The starting design was an antibody Fv against the sulfur carrier protein ThiS from Bacteroidota.

Target sequence: MKLLLNGEPIVHGDGEATLSGMLKSQKIQASRGIAIAINDEVIPKNHWEDHALKENDQILIIKATQGG

Starting design: VH: QVQLVESGGGVVQPGGSLRLSCAASGFTFSNSDMHWVRQVPGKGLEWVAIIRYPRGRKYYADSVQGRFTISRDNSKKTLFLRMNSLRAEDTAVYYCAKDLPGSPAIGYWGQGTLVTVSS VL: DIQMTQSPSTLSASVGDRVTITCRASQGVVNVLAWYQQKPGKAPKLLIYKASSLHSGVPSRFSGSGSGTEFTLTITSLQPEDFATYYCQQYLWGYTFGQGTKVEIK

Backbone model:
Amino acid sequence: MKLLLNGEPIVHGDGEATLSGMLKSQKIQASRGIAIAINDEVIPKNHWEDHALKENDQILIIKATQGG
Amino acid sequence: QVQLVESGGGVVQPGGSLRLSCAASGFTFSNSDMHWVRQVPGKGLEWVAIIRYPRGRKYYADSVQGRFTISRDNSKKTLFLRMNSLRAEDTAVYYCAKDLPGSPAIGYWGQGTLVTVSS
Amino acid sequence: DIQMTQSPSTLSASVGDRVTITCRASQGVVNVLAWYQQKPGKAPKLLIYKASSLHSGVPSRFSGSGSGTEFTLTITSLQPEDFATYYCQQYLWGYTFGQGTKVEIK
């Protein structure tokens, strides 16, 4: 499955075709105050385990930092 | 029209148990994430639990984890909340709620059912 | 948990006034924020989701803005039916409501 992660093409073939599965295969830690958007829609944390990925999904990892 | 009707509230002693029901109509129940949200009379809102579709994953507020169980019967279009080991601080109006279609925001609420835990 | 703090707690206003309610998150929530209206004895109603998206059937005098940690709900011309309590809610990490802002008739 072809995806865009922070604008870079990746191929996800291992594990579940869910957002959590992709994060695990990319070794991305969920507990670092991050938010994740798929196709410009931010996905709540409780939805990551069940959110199905689709071919060419645009995935952005966003740091949930305070301004200023 | 989305309709959510809660029932099963009442007065119960501390340590007791109660089961709330929510009858749903006007939407495809099996394709919806469902919540329980509570409100102490005269105070603010507190989220309690969610059950997700289609796999039925469940998540709870820390305040109720291990004591409350959310469940659903899709054939009867009914959401449940089993509350065990009730405490005085569980006294509240309990709302059944549904996410918006295609969005994770809570879009529709029932009228609520009152649970009073008193010694 | 992400704590949500609303201000003011109570606001007195007249019909026709512009009303602004502020909600602050203890951690950034991007735009994953909703606003609800609740009248006495009734369930909350969704007004705004994703910080600024108007729910179907909500009058256009309601608007939401902000991102990250600071959000506002604005009513541009207060109507008699708008006297109610308003809650913000983040839904990015868990689900947390603000303590509410009561809008009262002056």
């Amino acid at each position: 499955m072809k995806l865009l992660l922070n604008g870079e093409p990746i191929v996800h073939g291992d594990g579940e075709a869910t957002l959590s599965g992709m994060l695990k295969s990319q070794k991305i830690q969920a507990s670092r105050g991050i938010a994740i958007a798929i196709n410009d829609e931010v996905i709540p944390k409780n939805h990551w385990e069940d959110h199905a990925l689709k071919e060419n999904d645009q995935i952005l990892i966003i740091k949930a930092t305070q301004g200023g | 029209q989305v309709q959510l009707v809660e029932s099963g509230g009442g007065v119960v002693q501390p340590g007791g148990s109660l089961r709330l029901s929510c009858a749903a109509s006007g939407f495809t129940f099996s394709n919806s994430d469902m919540h329980w949200v509570r409100q102490v009379p005269g105070k603010g809102l507190e989220w309690v639990a969610i059950i997700r579709y289609p796999r039925g994953r469940k998540y709870y507020a820390d305040s109720v984890q291990g004591r409350f169980t959310i469940s659903r019967d899709n054939s009867k279009k009914t959401l449940f909340l089993r509350m065990n080991s009730l405490r005085a601080e569980d006294t509240a109006v309990y709302y059944c709620a549904k996410d918006l279609p295609g969005s994770p925001a809570i879009g529709y609420w029932g009228q609520g059912t009152l649970v009073t835990v008193s010694s | 948990d992400i704590q949500m703090t609303q201000s003011p707690s109570t606001l007195s206003a007249s019909v026709g006034d512009r009303v602004t309610i502020t909600c602050r998150a203890s951690q950034g929530v991007v735009n994953v924020l909703a606003w609800y209206q609740q009248k006495p004895g009734k369930a909350p109603k969704l007004l705004i989701y994703k910080a600024s998206s108007l729910h179907s059937g909500v009058p256009s005098r309601f608007s939401g803005s902000g991102s990250g940690t600071e959000f506002t709900l604005t009513i541009t011309s207060l109507q008699p039916e708008d006297f109610a309590t308003y809650y913000c809610q983040q839904y990015l990490w868990g689900y947390t409501f603000g303590q509410g802002t009561k809008v009262e008739i002056k």

Antibody residues carry the prefix H: (heavy chain) or L: (light chain), and unprefixed residues belong to ThiS. Numbering is sequential along each chain. All structures were computed, and every statement about binding rests on a prediction of interface quality, not on a measurement.

The Fv sat over the short K45–D50 helix and the loop before it. From CDR-H2, H:R52 formed a salt bridge with D50, H:R57 paired with E49 and D50, and H:Y59 hydrogen-bonded to N46 and E49. In CDR-H3, H:P104 rested on P44 and H47. The light chain covered V42 with L:V30 and L:V32, paired L:K50 with E41, and placed L:L92 on A35 and L:W93 on K45.

## Step 1: H:D33I

H:D33I ranked lower than the starting design. The CDR-H1 aspartate had only grazed H47, yet the isoleucine variant could not be placed reliably on the target. So faint a contact did not explain the result.

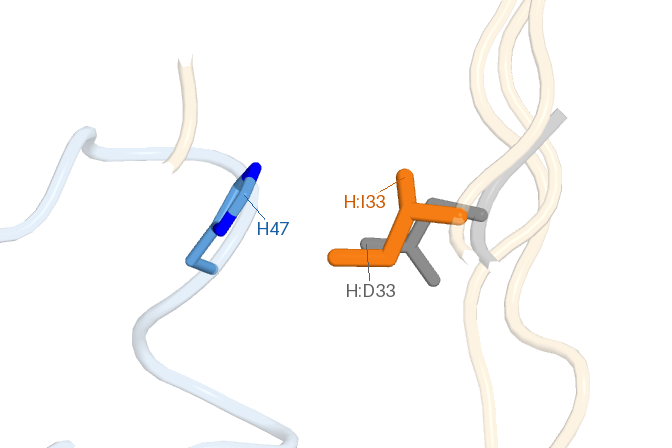
H:D33I is shown beside H47, with the old side chain gray, the new one orange and target residues blue. Here and below, any dashes link polar atoms that lie close in one sampled model; the text counts only contacts that most of the models share.

## Step 2: L:L92E

L:L92E was predicted to destabilize the complex severely. The CDR-L3 leucine had lain against A35 while its backbone hydrogen-bonded to that of K45, and glutamate left no dependable pose. Burying a charge against this nonpolar surface was probably costly.

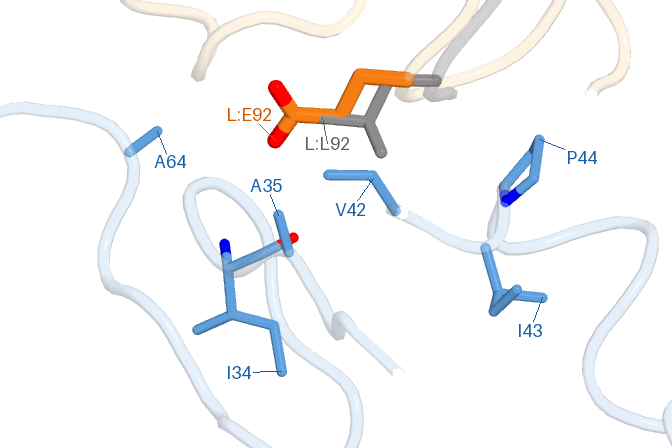
L:L92E is shown with I34, A35, V42, I43, P44 and A64.

## Step 3: L:V30E+L:V32T+L:W93D

With L:V30E+L:V32T+L:W93D, the modelled interface improved. Both CDR-L1 positions kept their contact with V42, and L:E30 also reached I62. L:D93 lay against K45 as the tryptophan had, but added a salt bridge. That charge pairing was a plausible source of the gain, although no edit was tested alone. This variant became the working design.

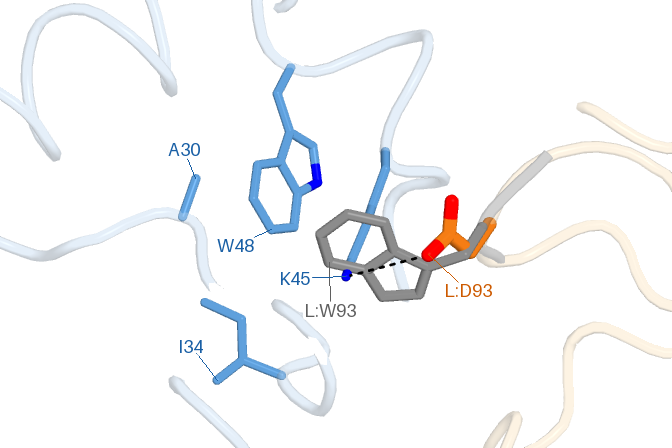
L:W93D is shown with A30, I34, K45 and W48.

## Step 4: L:L92R

L:L92R ranked far below the working design. Arginine replaced the leucine on A35, and no convincing binding pose emerged. Since both signs of charge had now fared badly, the site appeared to favor a nonpolar side chain.

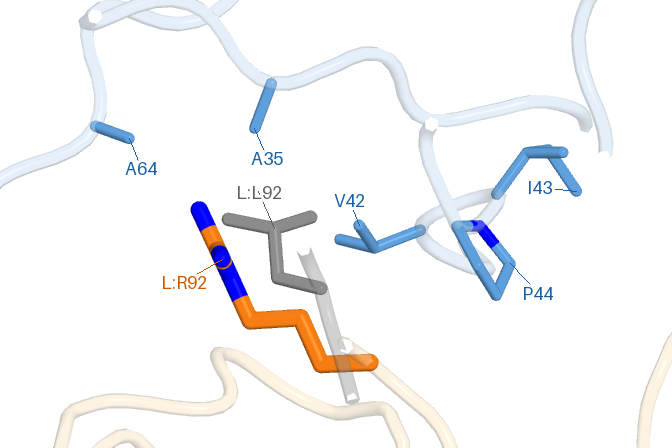
L:L92R is shown with A35, V42, I43, P44 and A64.

## Step 5: H:I50E

The H:I50E variant was predicted to bind more tightly. The CDR-H2 isoleucine had scarcely reached N46, whereas glutamate hydrogen-bonded to both N46 and H47. Giving these polar residues a partner may have outweighed the loss of the salt bridge between H:R57 and D50. The edit was carried forward.

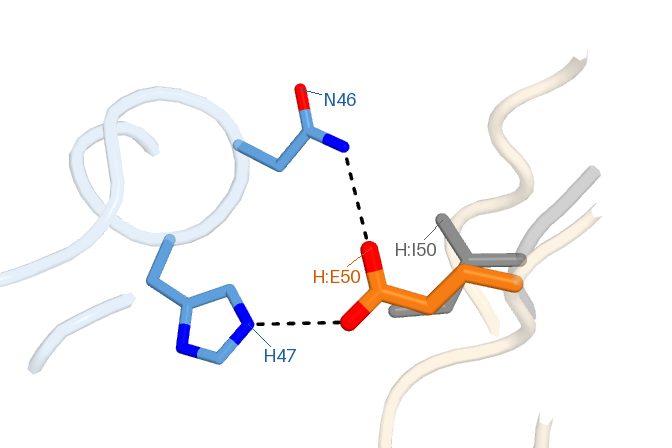
H:I50E is shown with N46 and H47.

## Step 6: H:D33N

After H:D33N, the modelled interface deteriorated. Asparagine made no lasting target contact, and the hydrogen bond from H:E50 to H47 disappeared, although H:R52, H:P104 and L:Y91 gained contacts. The two side chains are nearly the same shape, so the aspartate's charge may have mattered, perhaps in organizing its neighbors.

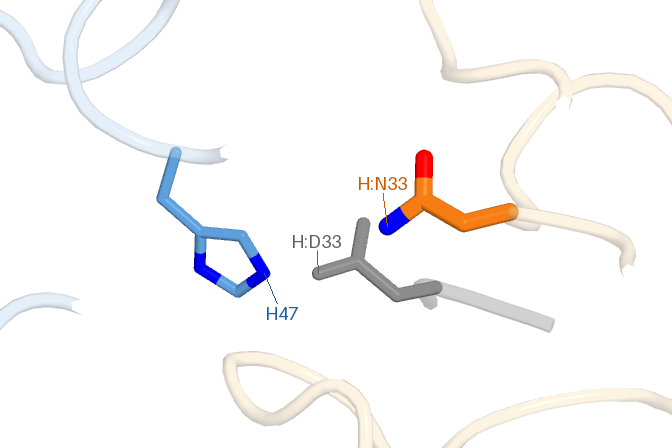
H:D33N is shown with H47.

## Step 7: H:P104K

H:P104K was predicted to weaken binding greatly. The proline had sat against P44, and the lysine variant had no trustworthy pose. A long, charged side chain probably suited that ring-to-ring contact poorly, and removing proline may also have loosened CDR-H3.

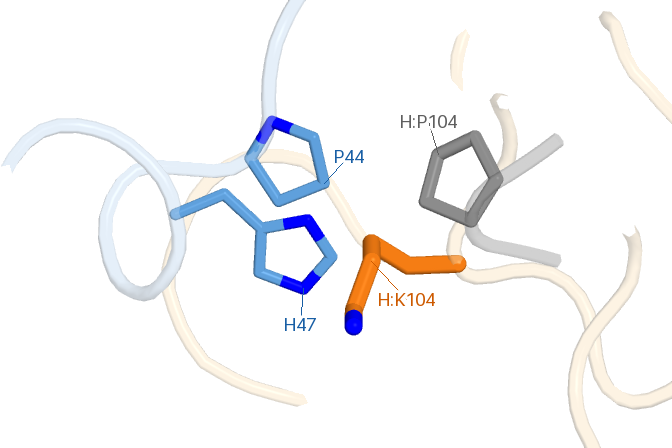
H:P104K is shown with P44 and H47, the variant laid onto the earlier design's pose.

## Step 8: L:L92W

L:L92W was predicted to stabilize the complex. Where leucine had covered A35, tryptophan spread across A35, P44, K45 and W48, and backbone hydrogen bonding extended from K45 to N46. The broad ring probably filled this largely nonpolar surface better.

The pose also shifted. H:R52 gained a bond to the N46 backbone, H:P104 met H47 and L:T32 met P44. In exchange, H:E50 lost its bonds to N46 and H47, and H:Y59 its bond to the N46 backbone. The tryptophan joined the working design.

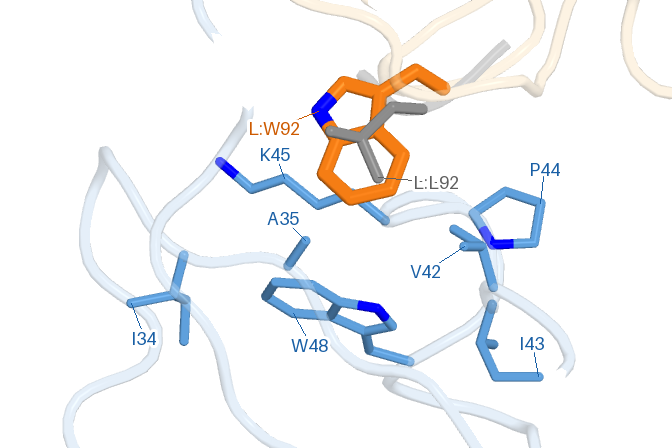
L:L92W is shown with I34, A35, V42, I43, P44, K45 and W48.

## Step 9: L:E30H

The L:E30H variant ranked lower. Glutamate had by now come to lie across A35 and V42, and histidine retained only A35, while H:R52 gained packing against D50. The more flexible glutamate may have spanned the two residues more easily.

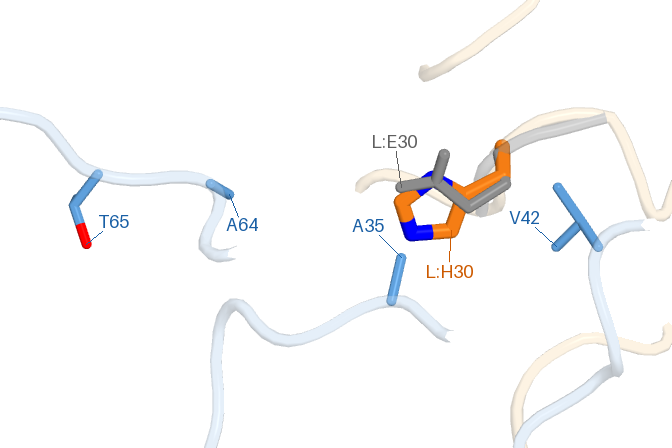
L:E30H is shown with A35, V42, A64 and T65.

## Step 10: L:K50Y

L:K50Y left predicted binding essentially unchanged. The salt bridge from this CDR-L2 position to E41 gave way to tyrosine packing against E41 and a hydrogen bond to the V42 backbone. The two arrangements seemed of similar value, and lysine was retained.

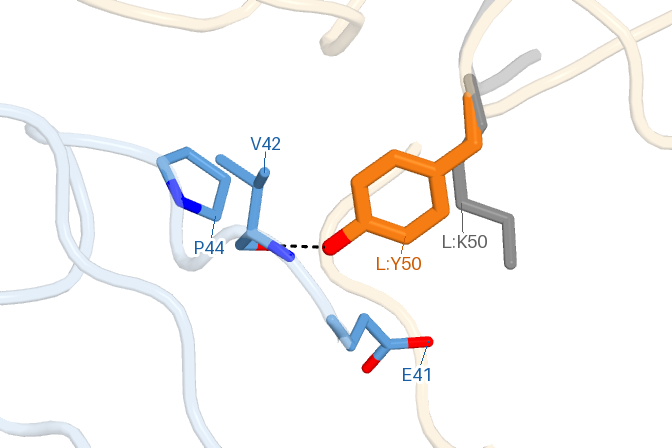
L:K50Y is shown with E41, V42 and P44.

## Step 11: L:W92T

With L:W92T, the Fv was predicted to bind more weakly. Threonine preserved the backbone bonds to K45 and N46 but none of the tryptophan's packing, and L:Y91 lost its contact with P44. This suggested that the ring itself accounted for much of the tryptophan's benefit.

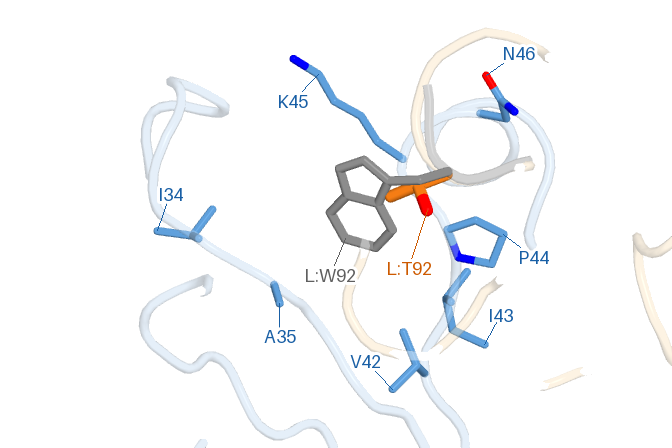
L:W92T is shown with I34, A35, V42, I43, P44, K45 and N46.

## Step 12: H:D33G

H:D33G was predicted to destabilize the complex. Glycine gave up the marginal H47 contact, and H:R57 gained a bond to the E49 backbone. More distantly, L:Y91 and L:Y95 let go of N46, and L:D93 no longer lay against K45. Isoleucine, asparagine and glycine had all ranked below aspartate, pointing to an indirect role that its own contacts did not reveal.

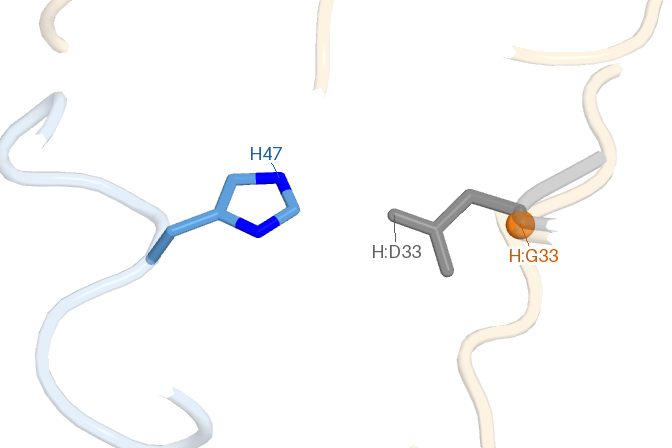
H:D33G is shown with H47.

## Step 13: H:R52K

The modelled interface deteriorated with H:R52K. Arginine had bonded to the N46 backbone, lain against H47 and formed a salt bridge with D50. Lysine hydrogen-bonded to H47 and touched D50 without that bridge. Positive charge alone seemed insufficient, probably because arginine's flat guanidinium group can serve several partners at once.

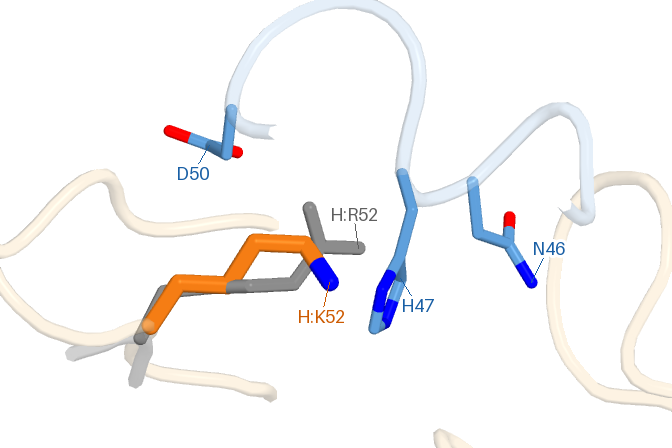
H:R52K is shown with N46, H47 and D50.

## Step 14: H:R52Q+H:R55V+L:G94P

H:R52Q+H:R55V+L:G94P ranked much lower. Glutamine kept the N46 and H47 contacts but only packed against D50, and H:R57 lost its salt bridge with E49. H:V55 engaged D50, which the arginine had merely brushed, while L:P94 kept the backbone bond to N46. New contacts from H:D33, H:P54 and H:G56 did not compensate. Lost charge pairing was a likely cause, but the edits' contributions could not be separated.

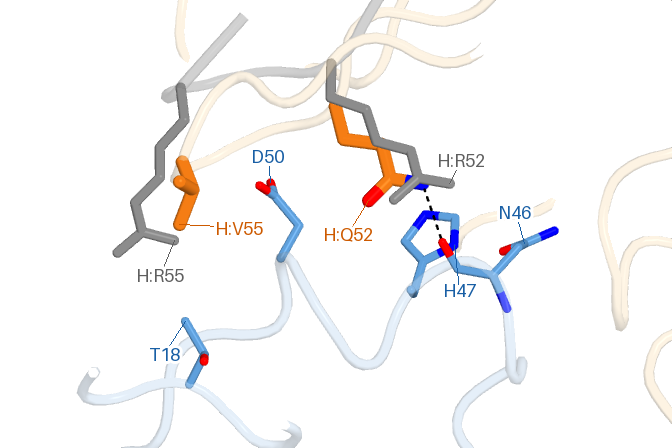
H:R52Q+H:R55V is shown with T18, N46, H47 and D50.

## Step 15: L:G28T

L:G28T ranked about level with the working design. The CDR-L1 glycine had made no persistent contact, and threonine only skimmed A64 and Q66 near the target's C-terminus. The position appeared too peripheral for this edit to matter, and glycine stayed.

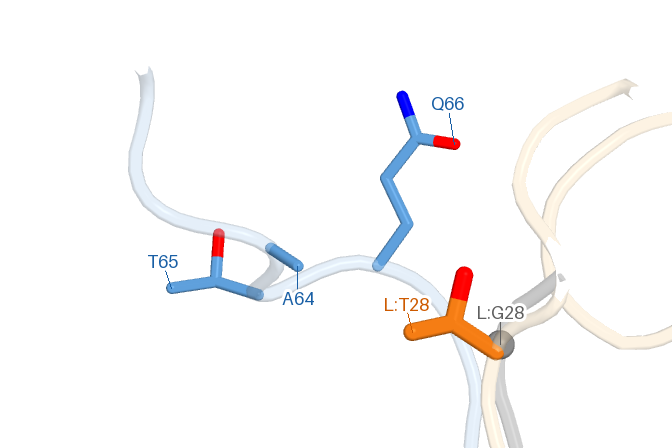
L:G28T is shown with A64, T65 and Q66.

## Step 16: H:N31S+L:W92L+L:D93W

For H:N31S+L:W92L+L:D93W, predicted binding was far weaker. H:31 stayed clear of the target, and the other edits restored the starting CDR-L3. Leucine lost the tryptophan's packing and the backbone bond to N46, while L:W93 lay against I34 and K45 without a salt bridge. Heavy-chain contacts also rearranged. The result was consistent with steps 3 and 8, though it isolated no single edit.

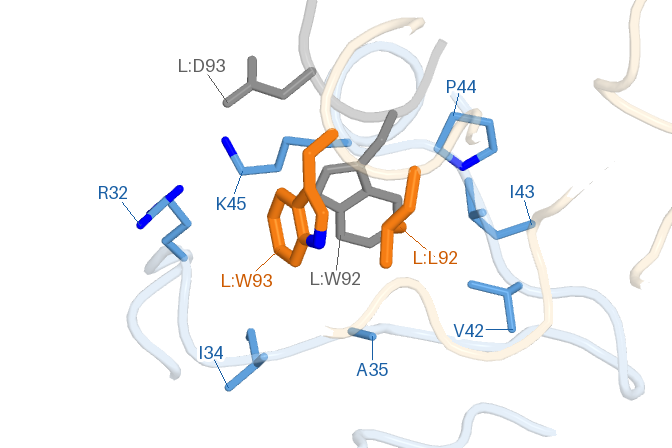
L:W92L+L:D93W is shown with R32, I34, A35, V42, I43, P44 and K45.

## Step 17: H:R52N

H:R52N caused the modelled interface to deteriorate sharply. Asparagine hydrogen-bonded to D50 but lost the salt bridge and the contacts with N46 and H47. Together with the lysine variant, this suggested that the site needed arginine's combination of reach, charge and hydrogen-bond donors.

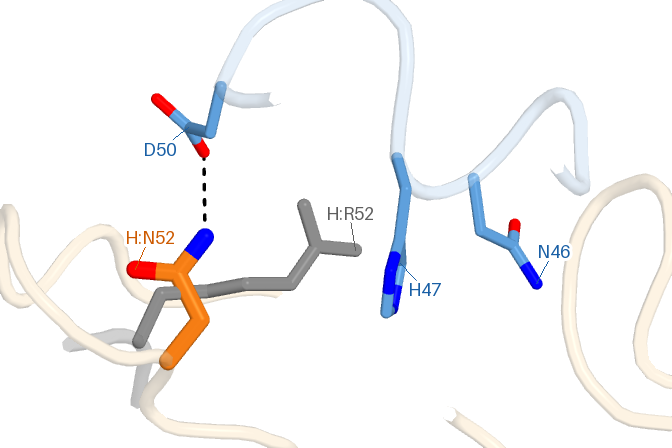
H:R52N is shown with N46, H47 and D50.

## Step 18: H:R55I

H:R55I made no appreciable difference to the ranking. The arginine had only fleetingly met T18 and D50, and isoleucine held no stable contact. Unlike H:R52, this arginine seemed to contribute little. The edit was not adopted.

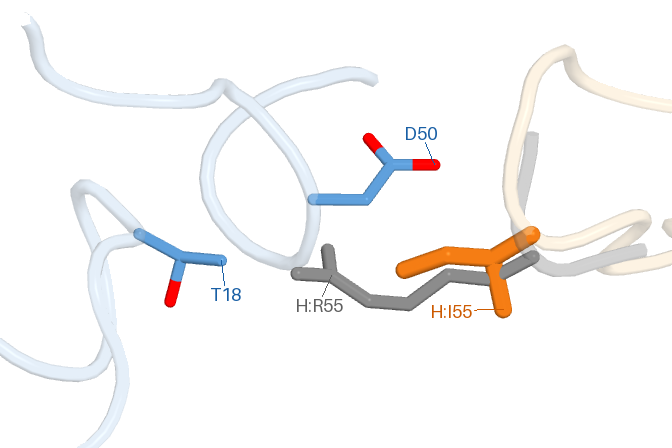
H:R55I is shown with T18 and D50.

## The final design

The best design was the one reached in step 8, carrying H:I50E+L:V30E+L:V32T+L:L92W+L:W93D. It ranked far above the start, and its interface was predicted with moderate confidence.

Final design: VH: QVQLVESGGGVVQPGGSLRLSCAASGFTFSNSDMHWVRQVPGKGLEWVAEIRYPRGRKYYADSVQGRFTISRDNSKKTLFLRMNSLRAEDTAVYYCAKDLPGSPAIGYWGQGTLVTVSS VL: DIQMTQSPSTLSASVGDRVTITCRASQGVENTLAWYQQKPGKAPKLLIYKASSLHSGVPSRFSGSGSGTEFTLTITSLQPEDFATYYCQQYWDGYTFGQGTKVEIK

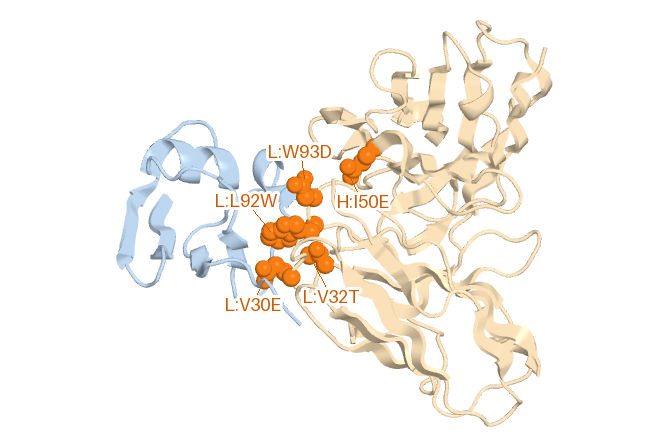
The whole final complex is shown with the target pale blue, the binder pale orange and side chains that differ from the start as orange spheres.

## What ThiS wants from a binder

The predictions favored a large aromatic residue at L:92, covering A35, P44, K45 and W48, with the CDR-L3 backbone bonded to K45 and N46. They also favored proline at H:104 against P44 and H47, and arginine at H:52 spanning N46, H47 and D50. Charge pairs completed the best model: H:R57 with E49 and D50, and L:D93 with K45, although neither position was tested alone.

Glutamate was preferred to histidine at L:30 and to isoleucine at H:50, even though the H:E50 hydrogen bonds did not survive the later shift in pose. Aspartate was preferred at H:33 despite its minimal contact. L:28, L:50 and H:55 tolerated the substitutions tried.

The predictions argued against a charged or small side chain at L:92, lysine at H:104, and replacing H:R52 or H:D33, even with a close chemical relative.